Client: The target is the flagellar biosynthesis/type III secretory pathway chaperone from Paenibacillus: MSAAPIVEVLSRMEDMYSELVRIGEAKTQVIIQNDIDSLVKLSQQESKCLKQLASLEQERGEAVRSFLQSKGIKSQLKLTVTEITKLIFDANERQEMLAVQERIRVVLEKLKFINDHNQTLIQQSIHFVEYQLNLHIDYSDQDMLYRRPEQAAPQFSRPGMMDTRA

The starting nanobody is: DVQLVESGGGLVQAGGSLRLSCAASGFTGRELAMYWGRQAPGKGREWVSGIEVISGDTAYASSVKGRFTISRDNAKNTLYLQMNNLKPEDTALYYCARLVRDEETGELDLYWGQGTQVTVSS

Predicted complex (target, then binder):
Amino acid sequence: MSAAPIVEVLSRMEDMYSELVRIGEAKTQVIIQNDIDSLVKLSQQESKCLKQLASLEQERGEAVRSFLQSKGIKSQLKLTVTEITKLIFDANERQEMLAVQERIRVVLEKLKFINDHNQTLIQQSIHFVEYQLNLHIDYSDQDMLYRRPEQAAPQFSRPGMMDTRA
Amino acid sequence: DVQLVESGGGLVQAGGSLRLSCAASGFTGRELAMYWGRQAPGKGREWVSGIEVISGDTAYASSVKGRFTISRDNAKNTLYLQMNNLKPEDTALYYCARLVRDEETGELDLYWGQGTQVTVSS
């Protein structure tokens, strides 16, 4: 059994992260414009992407488990994606896995930048930003964790601040 | 100094049998699994069979199920592949591999042998 099912799930996750980048870029404009109705709609779209990512995380776990079982590993060994790459015998399959991991790393860096920027724009009401992702890449586990900027903004939801749109 | 030495390859007619051996030495970590792989001319490396050290569970590529049997001798630290009903498409360089976790660092590494040639004539 090849690693192709894992690469396929990771590629769909890359697509979802790219959608989050596009949503984050749109959020920048609506934050600047103080357009609360549009910000709510974009946050709803973001929530849909995050739900799809949670489902893809489960699919990735199943694909990894199936790959390990096909290689005779039936114990509950928790391996990072980097460690799984070491089990790939075919050089082309291994390069494909490394390539999709690199593409995900790049898009997550972009997503982090956009979220940090958006967090700065509304920072008076928001105290922290964290990224939370369950991908085990050598560069940084903290960079793999995604969190929406407004989840750290209890003051953003305060009624008095939102009523100034008139 | 990790060393993996395969032996038992050769020329055999279709329908015949061969038994490959892989002797291992020099591992300082915990062996988790042992594998046989092969590489036919002009093709990438293919996983053939594996055995998990703790459970003894085995697995096979669909192309070899029912024809190949992996086994090991723990006392001799030797891995075997019994190959029956060989076909011309089984012609390849066969190599063993060991999946090892370093006990101090936790690093997972896959060590390879140099391989033994198996040639199946029609």

Consultant: Every structure and binding outcome here is a computed prediction, not a measurement.

Client: Does the I54Q variant, numbering sequentially along each chain, hold on to the target more tightly?

Consultant: Seemingly not; its predicted grip stays similar. Neither isoleucine nor glutamine makes a lasting target contact from this spot in the binder's CDR2 loop, which probably explains why the change in polarity matters little. The starting design remains the running best.

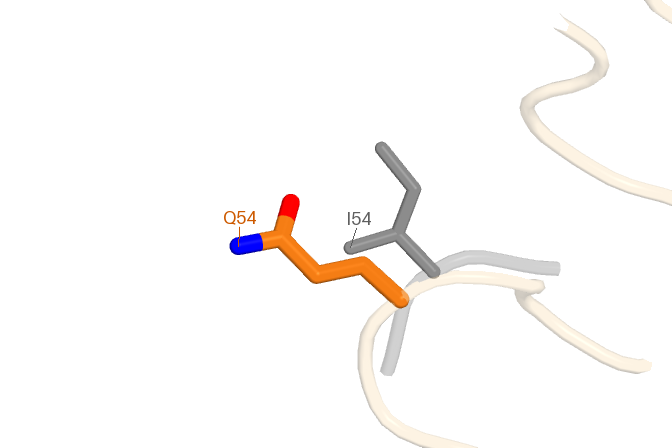
The I54Q edit, with the old side chain gray and the new one orange; target residues, blue in close-ups, are too distant to appear. The close-ups each come from a single predicted structure, whose polar contacts are dashed; the description keeps to bonds found in a majority of the models.

Client: Gain, loss or no change from L108W?

Consultant: No real change is predicted. In CDR3, the binder's Leu108 rests against target Leu79 and Glu83, and its backbone hydrogen-bonds to target Lys86. Tryptophan keeps that packing, while the backbone bond moves to Glu83. Binder Asp109 gains packing against Lys86, but binder Arg101 loses its salt bridge to Glu83, and binder Glu52 leaves target Ile73. These changes may cancel out.

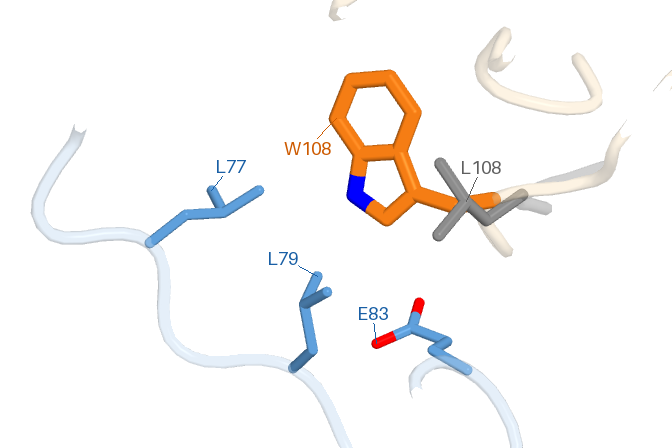
L108W beside target Leu77, Leu79 and Glu83.

Client: How does L108F look for binding?

Consultant: Poor; predicted binding deteriorates sharply. The variant has no reliable placement on the target, so there are no new contacts to compare with leucine's. Bulk alone is an unlikely explanation, since the larger tryptophan is tolerated.

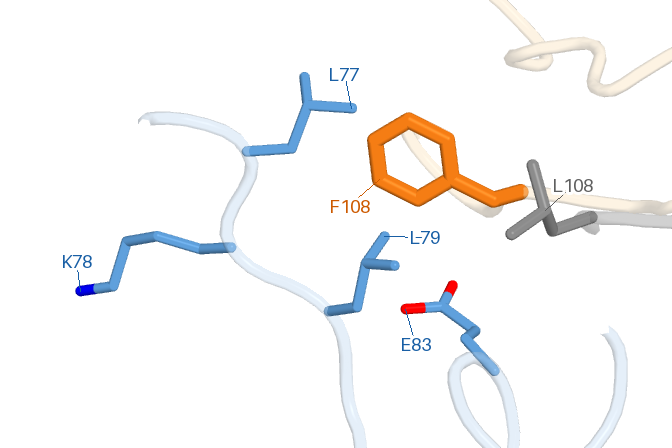
L108F with target Leu77, Lys78, Leu79 and Glu83.

Client: Does the E52H variant hold on more tightly?

Consultant: Seemingly not; its modelled grip loosens greatly. The binder's Glu52, in CDR2, lies against target Ile73 and Ser75 and hydrogen-bonds to both the side chain and backbone of Ser75. With histidine, the bound arrangement is uncertain. Its ring plausibly cannot reproduce the bonds that a carboxylate accepts from this target loop.

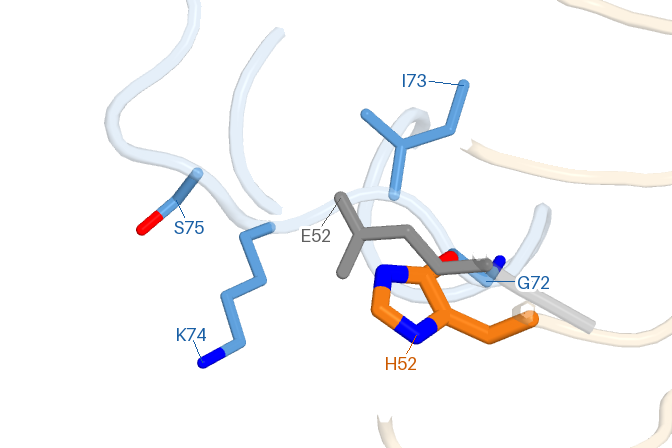
E52H beside target Gly72, Ile73, Lys74 and Ser75.

Client: Gain, loss or no change from L108A?

Consultant: A predicted gain, and this becomes the running best. Alanine gives up leucine's contact with target Leu79 but still touches target Glu83, and its backbone now bonds to both Glu83 and Lys86. Elsewhere, the backbone of binder Thr58 bonds to target Lys74, binder Arg101 bonds to the backbone of target Lys78, and binder Asp109 settles against Lys86. A small side chain may let CDR3 seat more closely.

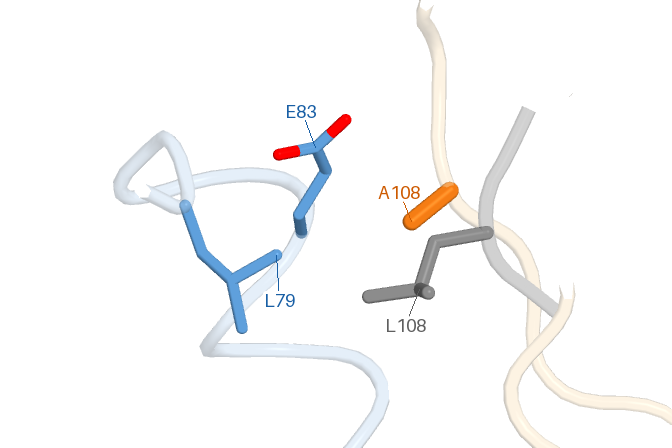
L108A with target Leu79 and Glu83.

Client: How does Y35E look on that background?

Consultant: Poor; computed binding deteriorates. The binder's Tyr35, in CDR1, hydrogen-bonds to the backbone of target Lys71 and leans on target Lys71 and Leu87. Glutamate instead forms a salt bridge with Lys71 and touches target Phe89. The new ion pair may not repay the cost of placing a charge beside hydrophobic residues.

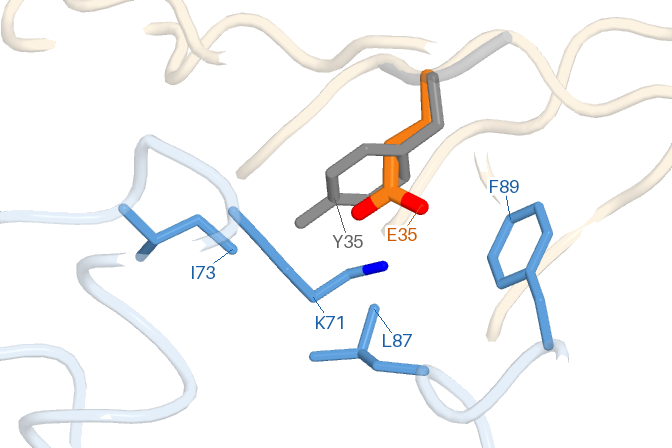
Y35E among target Lys71, Ile73, Leu87 and Phe89.

Client: Does the L99Y variant grip the target more tightly?

Consultant: Yes, according to the prediction, so L99Y joins L108A in the running best. Leucine at this CDR3 position touches only target Leu87. Tyrosine also reaches target Ile73 and Leu79 and hydrogen-bonds to the backbone of target Glu83. Its ring seems suited to this hydrophobic patch, with a polar partner available for its hydroxyl. Binder Leu110 gains contact with target Phe89, although the backbone bonds from binder Thr58 to target Lys74 and binder Ala108 to target Lys86 disappear.

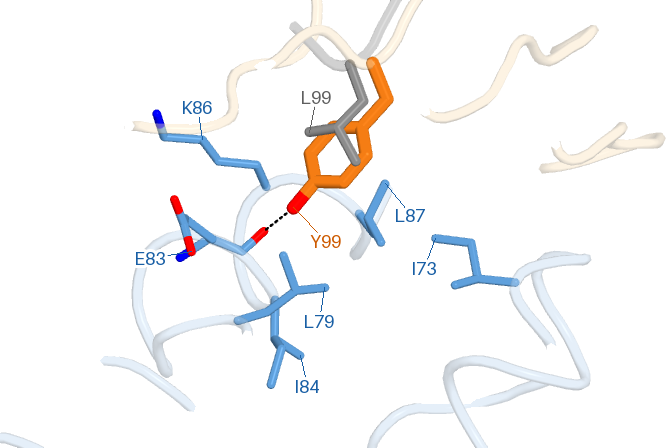
L99Y with target Ile73, Leu79, Glu83 and Leu87.

Client: Gain, loss or no change from D57K?

Consultant: A large predicted loss. The binder's Asp57, in CDR2, lies against target Lys74, and so does the lysine replacing it. The contact survives but the charge reverses, so repulsion between neighbouring positive side chains is the likely cause.

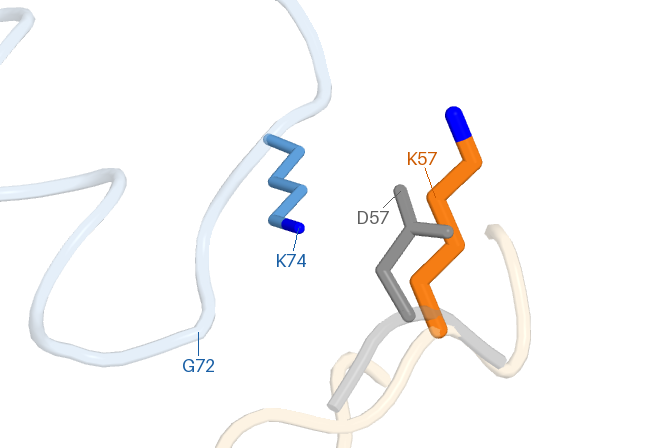
D57K near target Gly72 and Lys74.

Client: How does E107Y look for binding?

Consultant: Unremarkable, with predicted binding about the same. The binder's Glu107, in CDR3, only grazes target Glu83, whereas tyrosine rests against it. Removing a like charge and adding contact might sound useful, but neither brings an evident benefit here, and the edit is not kept.

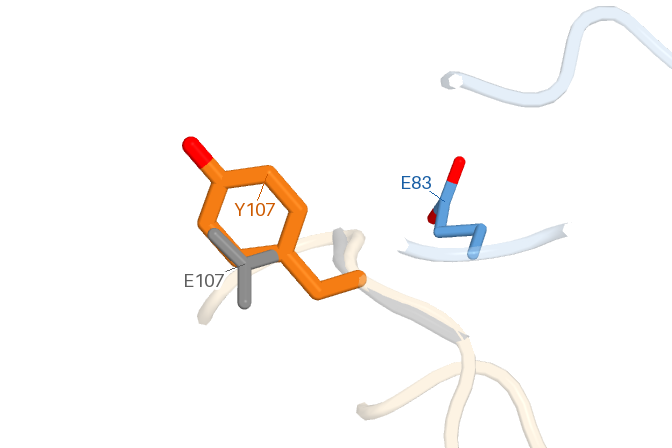
E107Y next to target Glu83.

Client: Does the E52T variant hold on more tightly?

Consultant: Seemingly not; its predicted grip loosens. In the running best, binder Glu52 hydrogen-bonds to the backbones of target Lys74 and Ser75 and to the Ser75 side chain. Threonine touches target Gly72 and Ile73 but makes none of those bonds, probably because it is too short to reach.

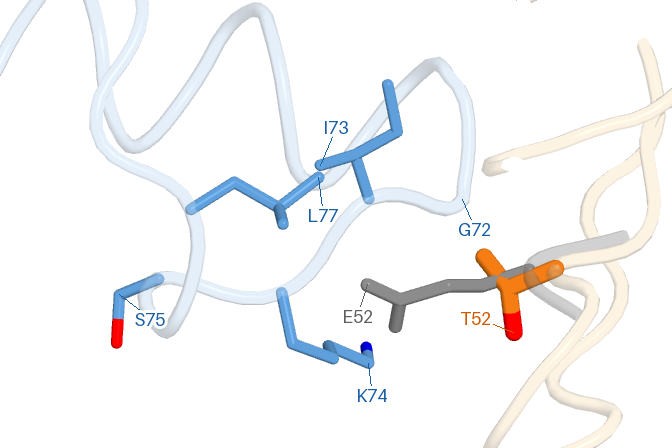
E52T beside target Gly72, Ile73, Lys74 and Ser75.

Client: Gain, loss or no change from Y99M?

Consultant: A large loss is expected. Methionine still meets target Leu79 and Leu87, but lacks tyrosine's contact with target Ile73 and its bond to the Glu83 backbone. Binder Tyr35 also loses its bond to target Lys71, and binder Leu110 leaves target Phe89, while binder Ala108 regains its bond to target Lys86. Hydrophobicity alone appears insufficient at position 99, though the contributions of ring and hydroxyl cannot be separated.

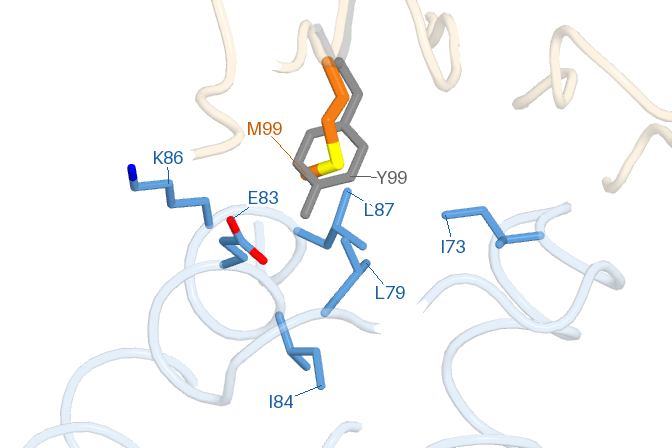
Y99M with target Ile73, Leu79, Glu83 and Leu87.

Client: How does D57E look for binding?

Consultant: Unremarkable, with modelled binding essentially unchanged, so aspartate stays. Glutamate sits against target Lys74 just as aspartate does. Taken with D57K, this suggests that charge matters more than side-chain length at this binder position.

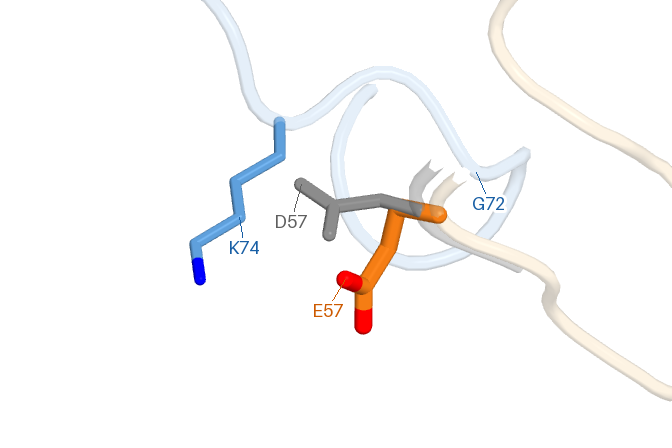
D57E near target Gly72 and Lys74.

Client: Does the E52Q variant grip more tightly?

Consultant: Seemingly not; its computed grip is far looser. Glutamine touches target Lys74 and keeps the bond to its backbone, but loses the packing against target Ile73 and Ser75 and the bonds to Ser75. Because glutamine is nearly the same size as glutamate, the loop appears to need the carboxylate itself, whose oxygens can both accept hydrogen bonds.

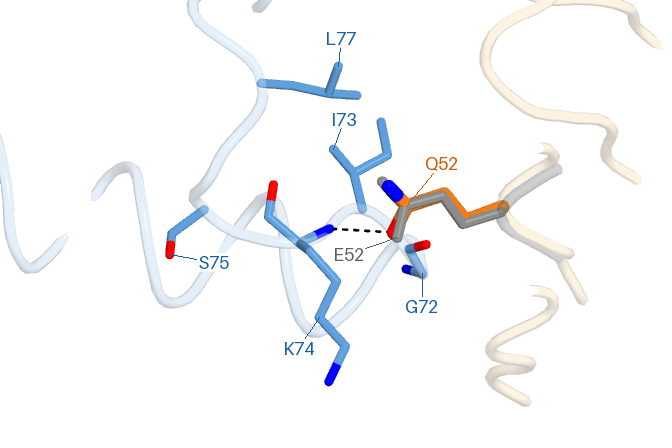
E52Q alongside target Ile73, Lys74 and Ser75.

Client: Gain, loss or no change from A33V?

Consultant: A predicted loss. The binder's Ala33, in CDR1, touches target Ile73, and valine does too, so the contacts do not explain the result. The branched side chain may simply crowd a snug spot.

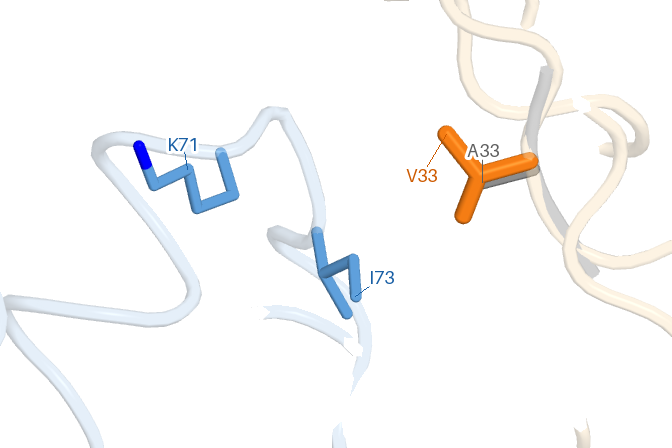
A33V with target Lys71 and Ile73.

Client: How does Y35Q look for binding?

Consultant: Promising: predicted binding improves, and Y35Q enters the running best. Tyrosine bonds to the backbone of target Lys71 and lies against target Lys71, Leu87 and Phe89, whereas glutamine only brushes Lys71, Ile73 and Phe89. Binder Ala59 gains contact with Lys71, but binder Tyr99 leaves Ile73, and binder Arg101 loses its salt bridge to target Glu83. These contacts offer no clear reason for the gain. Perhaps a slimmer side chain eases the fit, provided it lacks glutamate's charge.

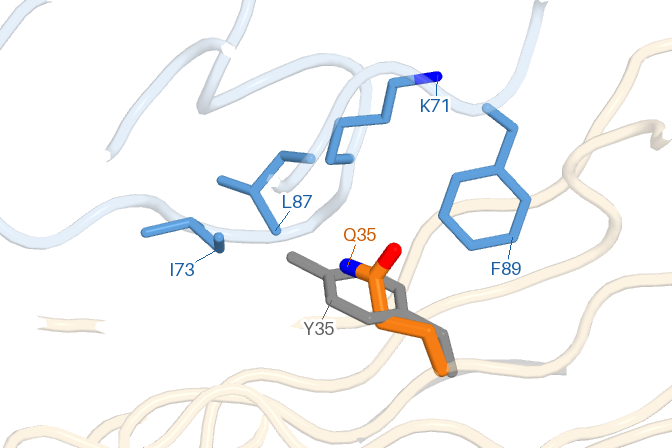
Y35Q among target Lys71, Ile73, Leu87 and Phe89.

Client: Does the A59R variant hold on more tightly?

Consultant: Seemingly not; its predicted grip weakens drastically. The binder's Ala59, in CDR2, sits against target Lys71, and the arginine variant yields no dependable bound structure. A long, positive side chain could both crowd and repel that lysine.

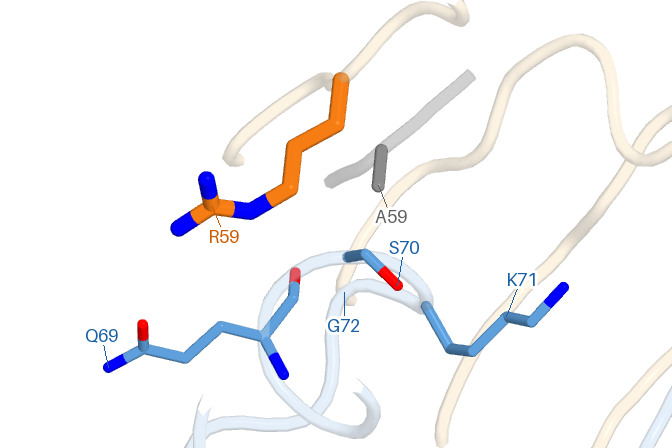
A59R near target Gln69, Ser70, Lys71 and Gly72.

Client: Which design comes out best overall?

Consultant: The one carrying Y35Q, L99Y and L108A: DVQLVESGGGLVQAGGSLRLSCAASGFTGRELAMQWGRQAPGKGREWVSGIEVISGDTAYASSVKGRFTISRDNAKNTLYLQMNNLKPEDTALYYCARYVRDEETGEADLYWGQGTQVTVSS

It is predicted to bind far better than the starting design, with moderate confidence in the modelled interface.

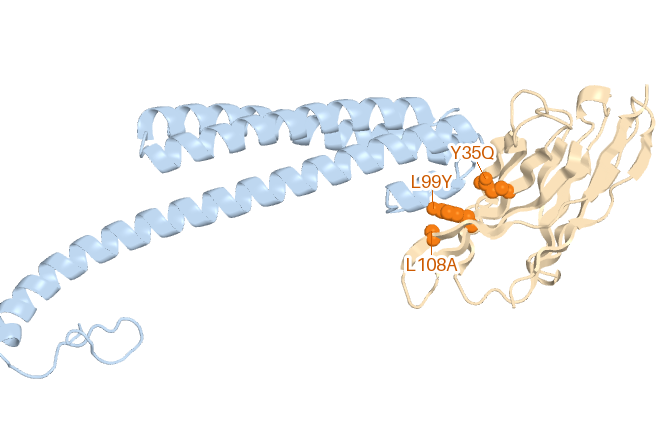
The whole final complex, with the target pale blue, the binder pale orange and the side chains changed by Y35Q, L99Y and L108A as orange spheres.

Client: So what does this target want from a binder?

Consultant: Along the target's Ile73 to Ser75 loop, the predictions favor acidic partners. Binder position 52 does best with glutamate, which bonds to the loop's backbone and to Ser75; histidine, threonine and glutamine all fall short. Binder position 57 accepts either aspartate or glutamate beside target Lys74.

In CDR3, they favor tyrosine at 99, covering target Leu79 and Leu87 while bonding to the Glu83 backbone, and a small alanine at 108. Binder Asp109 pairs with target Lys86, binder Arg101 bonds to the backbone of target Lys78, and binder Trp47, Leu110 and Trp112 gather around target Phe89, although no step tests those positions.

Near target Lys71 and Ile73, they favor modest, neutral side chains on the binder: glutamine at 35 and alanine at 33 and 59. They argue against positive charges facing the target's lysines from 57 or 59, and against valine at 33, glutamate at 35, methionine at 99 and phenylalanine at 108.